The target is a RelE/ParE family toxin from a type II toxin-antitoxin system of Rhodospirillales.

Target sequence: MAAVVIRPRAESDLRSIWRFIAADNPVAATAVYQTLRRRIDSLGDIPRLGPRRDDVKPGYRCLVEGAYLILYRLAPDGEGPVEVVEIVRVIDGRRHLSRLV

Starting antibody Fv: VH: QVQLVQSGAEVKKPGSSVKVSCKASGGTFGDDNVGWVRQAPGQGLEWVGSVNPLFLTTNYARKFQGRVTITADKSSNIAYMELTSLRFEDTAVYYCARTLYHESSDFFSDGQYYMDVWGQGTTVTVSS VL: QSALTQPPSASGSPGQSVTISCTGTYNDPGYGNYFSWYQQHAGKVPKLMIFENSKRHSGVPDRFSGSKSGNTASLTVSGLQAEDEADYYCSSNLSVYEPGVFGGGTKLTVL

The site runs along the helix from P8 to R19 and across neighboring strands and loops, where basic side chains mix with hydrophobic ones. H: and L: mark the binder's heavy and light chains, target residues have no prefix, and numbering is sequential along each chain. All structures and binding outcomes here are computed predictions, not measurements. Each step modifies the template, the best design so far.

## Step 1: L:Y97F

L:Y97, in CDR-L3, only grazes V84. Relative to the template, L:Y97F leaves the predicted association essentially unchanged. Phenylalanine settles against V84, apparently too peripheral a contact to matter.

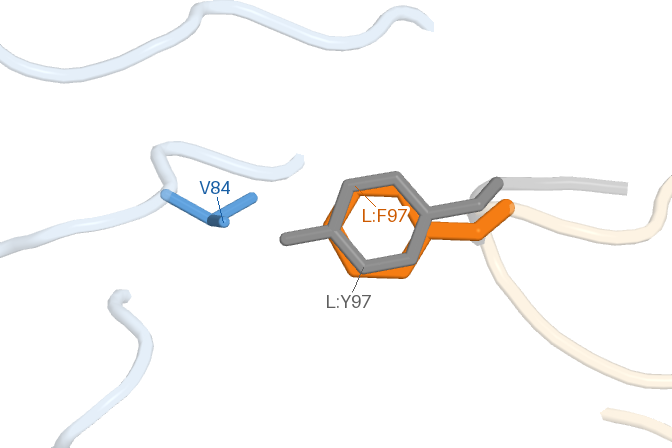
L:Y97F beside V84, with the old side chain gray, the new one orange and the target blue. Only one of the repeated predictions is pictured each time, with dashes for its possible hydrogen bonds; a bond that most other predictions lack is treated as absent in the text.

## Step 2: H:L54F

H:L54, in CDR-H2, rests against W18. The H:L54F variant's modeled hold is firmer, and it becomes the template. Phenylalanine keeps that contact, probably matching the flat indole better. Nearby, H:N33, H:N52 and H:T57 engage R15, while H:Y113 loses its hydrogen bond to E11.

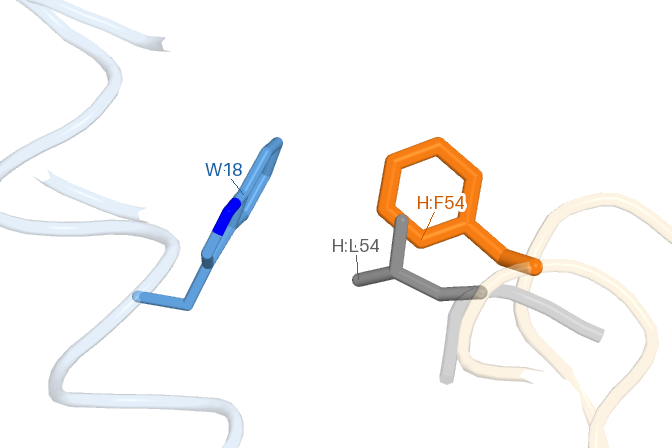
H:L54F beside W18.

## Step 3: H:N52H

H:N52 lies against R15. The computed outcome of H:N52H is flat, so the template stays. Histidine still meets R15; the hydrogen bonds from H:N33 and H:T57 to that arginine disappear, seemingly at little cost.

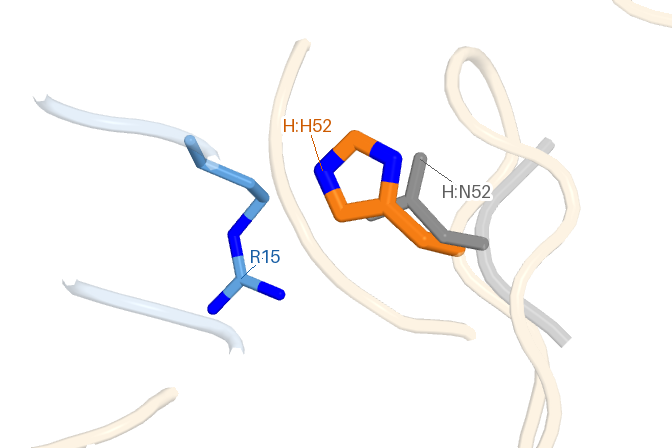
H:N52H beside R15.

## Step 4: H:F108W/L:P29D

H:F108, in CDR-H3, sits among V56, K57, Y60 and L71, its backbone bonded to R7. L:P29, in CDR-L1, has no lasting contact. Together the replacements strengthen the predicted association, and both are carried forward. Tryptophan additionally reaches V88, while aspartate forms a salt bridge with K57 and a backbone hydrogen bond to R7. A fuller pocket and a matched charge could each contribute.

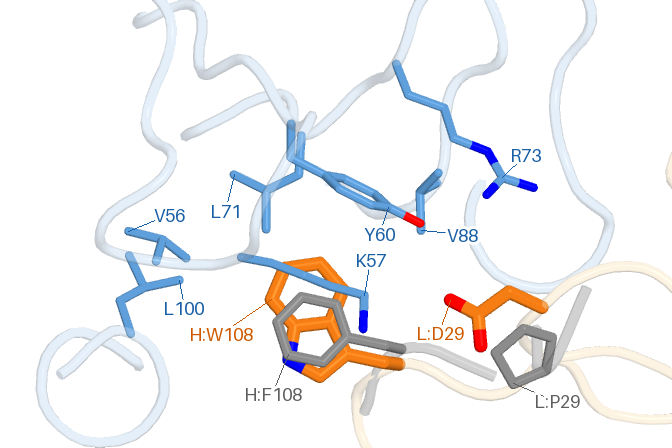
H:F108W/L:P29D with V56, K57, Y60, L71 and V88.

## Step 5: H:D31N/H:Y113F

H:D31, in CDR-H1, pairs with R19, and H:Y113 leans on P8. Judged against the template, the modeled hold is neither firmer nor looser. Asparagine gives up the salt bridge and phenylalanine stays on P8, suggesting that neither the charge nor the hydroxyl is essential.

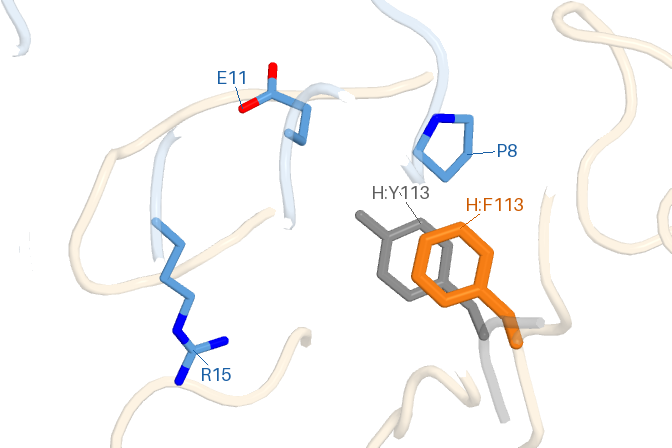
H:Y113F near P8, E11 and R15.

## Step 6: H:Y113H/L:D28E

H:Y113 contacts P8, while L:D28 bridges to R73 near the like-charged E86. The computed outcome is neutral for binding. Histidine preserves the P8 contact, and glutamate merely brushes R73. Losing the bridge may be offset by less repulsion from E86.

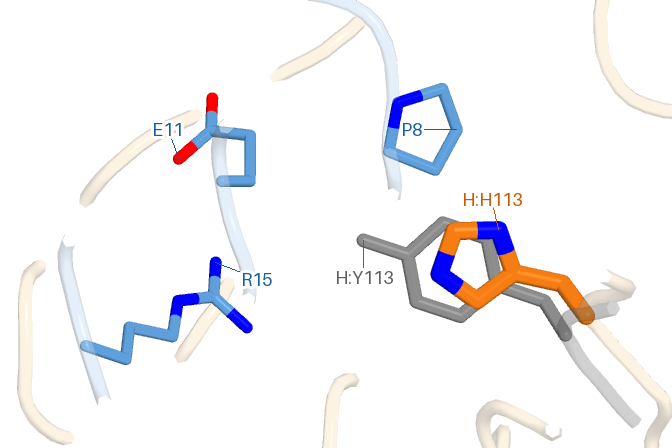
H:Y113H near P8, E11 and R15.

## Step 7: H:Y101W/L:Y31R

H:Y101 covers P8, R9 and S12 and bonds to the R9 backbone. L:Y31 lies along R7, hydrogen bonding to it and E86. The pair does not appreciably alter the predicted association. Tryptophan covers the same patch, bonding to S12 instead. Arginine pairs with E86 but approaches R7, so attraction and repulsion may cancel.

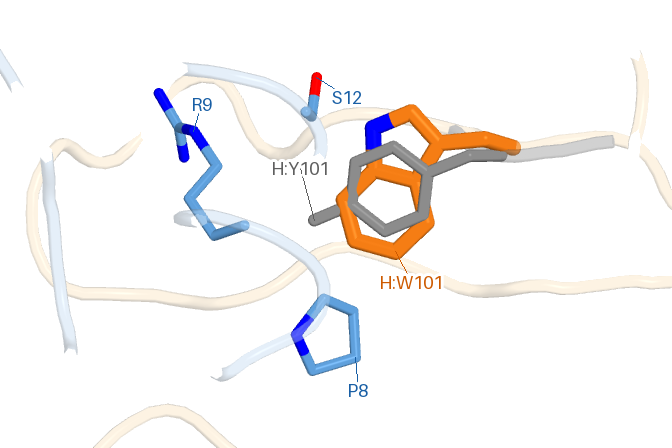
H:Y101W against P8, R9 and S12.

## Step 8: H:Y101F

H:Y101 offers its ring to P8, R9 and S12 and a hydrogen bond to the R9 backbone. With H:Y101F, the modeled hold is about the same. The bond goes but the ring contacts persist, so the ring seems the useful part.

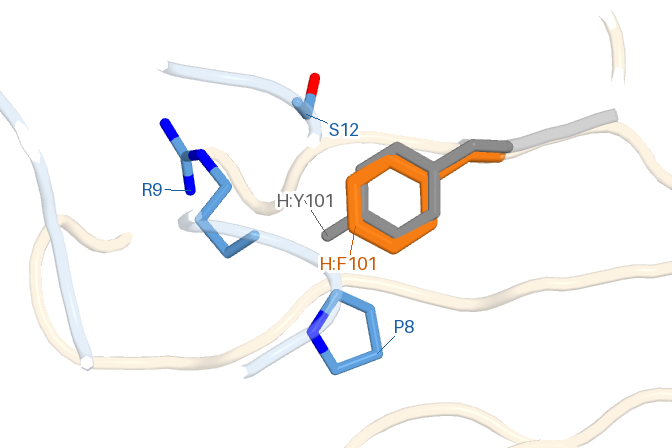
H:Y101F against P8, R9 and S12.

## Step 9: H:N52V/L:D29I

H:N52 touches R15, and L:D29 engages K57 and R7. The computed outcome is negative for binding, and the pair is dropped. Valine scarcely reaches R15, whose hydrogen bonds to H:N33 and H:T57 vanish, and isoleucine finds no stable partner. Since step 3 tolerated losing those bonds, suspicion falls on the missing aspartate, though neither replacement is isolated.

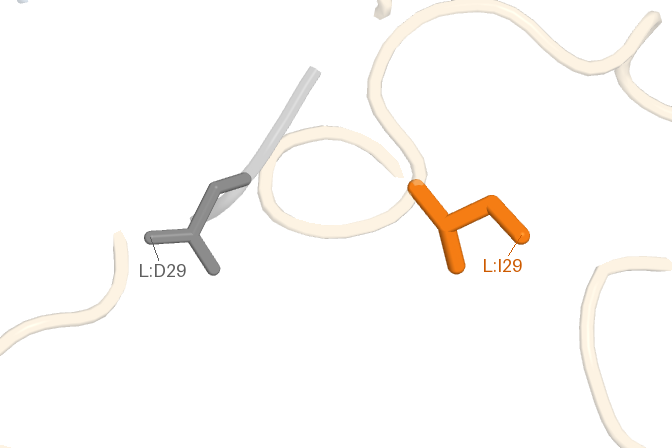
L:D29I, with the old binder laid onto the new pose and no target residue close enough to draw.

## Step 10: H:D31A

H:D31 forms the salt bridge with R19. Relative to the template, H:D31A leaves predicted binding about level. Alanine makes no lasting contact, so this bridge appears dispensable, perhaps because water competes well for charges at an interface's edge.

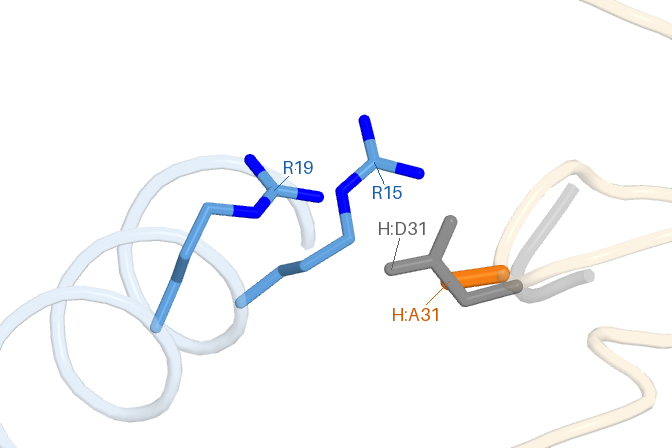
H:D31A near R15 and R19.

## Step 11: H:Y101F/L:Y31G

H:Y101 lies over P8, R9 and S12, and L:Y31 bonds to R7 and E86. The variant's modeled hold is comparable to the template's. Phenylalanine keeps the ring contacts, while glycine loses touch with the target. H:D110 now forms a salt bridge with R7 and L:V96 moves against it, possibly compensating.

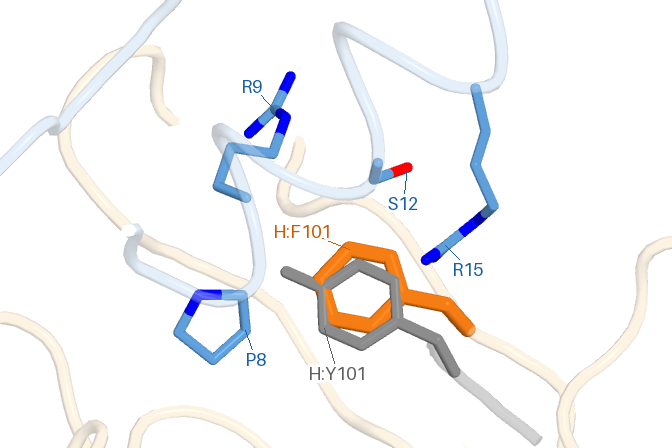
H:Y101F with P8, R9, S12 and R15.

## Step 12: H:S109G

H:S109 hydrogen bonds to R9 through its backbone. The computed outcome of H:S109G is flat. Glycine makes the same bond, which needs no side chain.

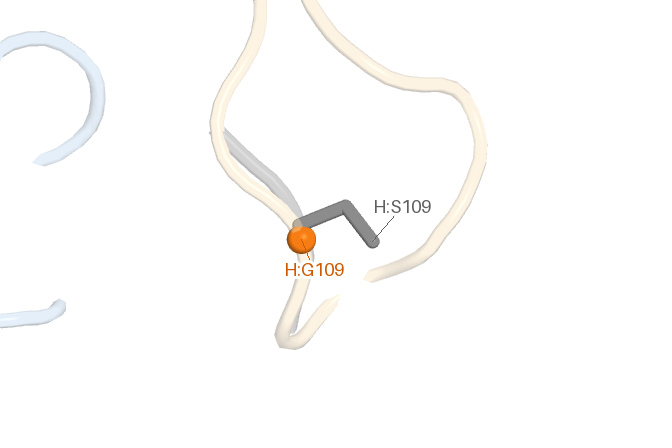
H:S109G, with no target residue close enough to draw.

## Step 13: H:W108Y

H:W108 spans V56, K57, Y60, L71 and V88. H:W108Y weakens the predicted association, so tryptophan stays. Tyrosine misses V88, H:F107 slips off L71, and L:D29 loses its bond to R7. The larger ring probably both fills the pocket and steadies its neighbors.

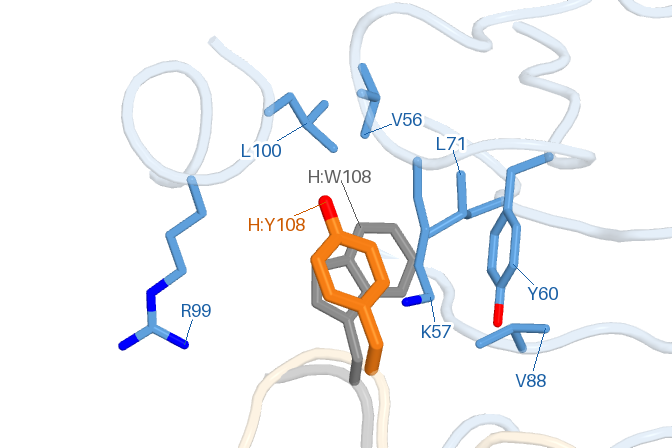
H:W108Y among V56, K57, Y60, L71 and V88.

## Step 14: H:N52D/H:D110Q

H:N52 contacts R15, while H:D110 nestles against R7, P8 and R9 and bonds to the R9 backbone. The modeled hold is looser, and the template stands. The new aspartate gains a salt bridge with R15, but glutamine loses R9. A short acid may suit the start of this helix, where backbone amides are exposed, although either replacement could be responsible.

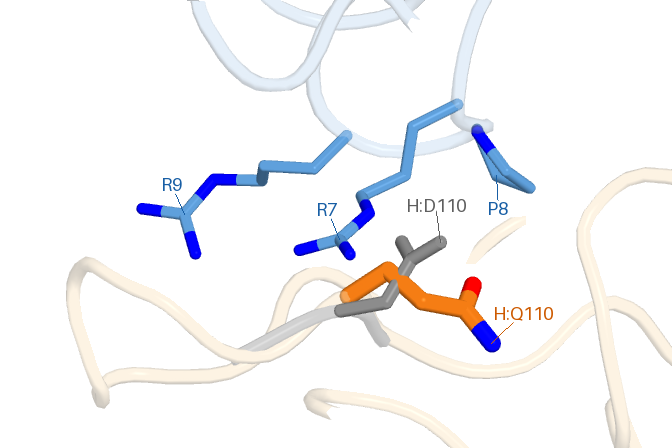
H:D110Q near R7, P8 and R9.

## Step 15: H:P53N/H:Y101F

H:P53 has no lasting target contact, and H:Y101 covers P8, R9 and S12. The computed outcome is positive for binding, and both replacements enter the template. Phenylalanine keeps the ring contacts. Asparagine stays off the target, but its neighbors shift: H:F54 adds R15, H:F55 adds L14, and H:N52 and H:T57 exchange R15 for hydrogen bonds to E11. Since H:Y101F alone was neutral, removing the proline may let CDR-H2 seat better.

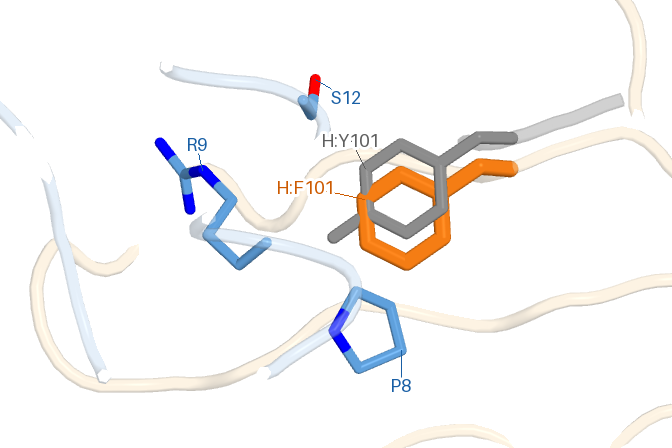
H:Y101F over P8, R9 and S12.

## Step 16: H:N52R/H:S104Q

H:N52 now bonds to E11, and the H:S104 backbone to R9. The pair greatly weakens the predicted association and is discarded. Glutamine keeps the backbone bond, while arginine pairs with E11 and bonds to the I6 backbone. These contacts do not explain the loss, though a long cation may be costly on so basic a surface.

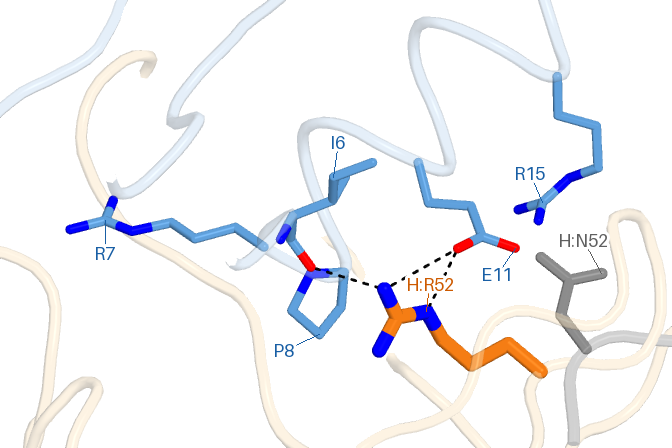
H:N52R near I6, R7, P8, E11 and R15.

## Step 17: H:S109I/H:D110S

H:S109 now only skims R9, while H:D110 contacts R7 and P8 and bonds to the R9 backbone. The variant's modeled hold is looser, and it is set aside. Isoleucine adds no contact, and serine keeps the bond but leaves R7 and P8. This echoes step 14, although a branched residue at H:109 might also strain the loop.

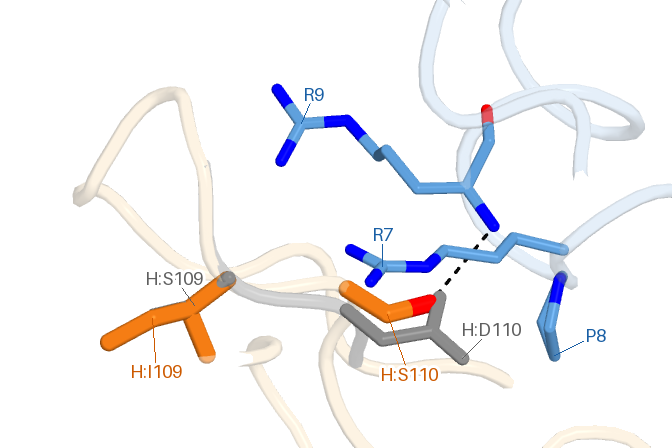
H:S109I/H:D110S near R7, P8 and R9.

## What the target wants

The best design is that of step 15, carrying H:P53N/H:L54F/H:Y101F/H:F108W/L:P29D. Its interface is modeled with confidence, and its predicted binding is far better than the starting design's.

Final sequence: VH: QVQLVQSGAEVKKPGSSVKVSCKASGGTFGDDNVGWVRQAPGQGLEWVGSVNNFFLTTNYARKFQGRVTITADKSSNIAYMELTSLRFEDTAVYYCARTLFHESSDFWSDGQYYMDVWGQGTTVTVSS VL: QSALTQPPSASGSPGQSVTISCTGTYNDDGYGNYFSWYQQHAGKVPKLMIFENSKRHSGVPDRFSGSKSGNTASLTVSGLQAEDEADYYCSSNLSVYEPGVFGGGTKLTVL

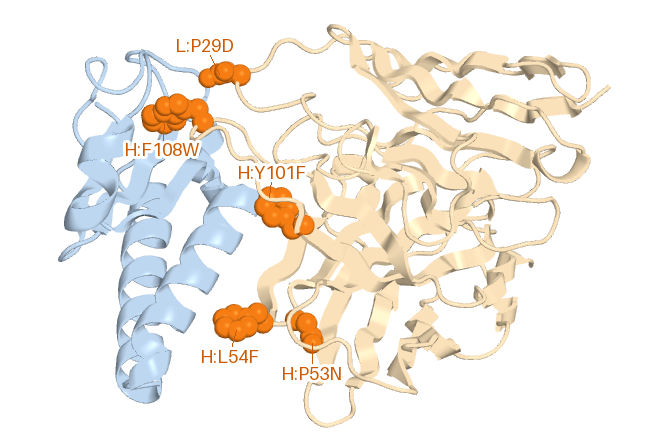
The final complex, target pale blue and binder pale orange, with side chains that differ from the start as orange spheres.

The predictions favor aromatic side chains on the hydrophobic patches: phenylalanine at H:54 against W18, and tryptophan at H:108 reaching V88. H:F55 on the helix and H:F107 against L71, R89, I91 and L100 accompany them, though neither was varied. Each aromatic tried at H:101 covers P8, R9 and S12.

They also favor aspartate at L:29 facing K57, aspartate at H:110 beside R7 to R9, and asparagine at H:52 and H:53, though this evidence comes from paired replacements. H:31, H:113, L:28, L:31 and L:97 look tolerant.

The models argue against shrinking H:108 and, less certainly, against replacing the L:29 or H:110 aspartates or putting arginine at H:52. A new salt bridge alone is no assurance of better predicted binding.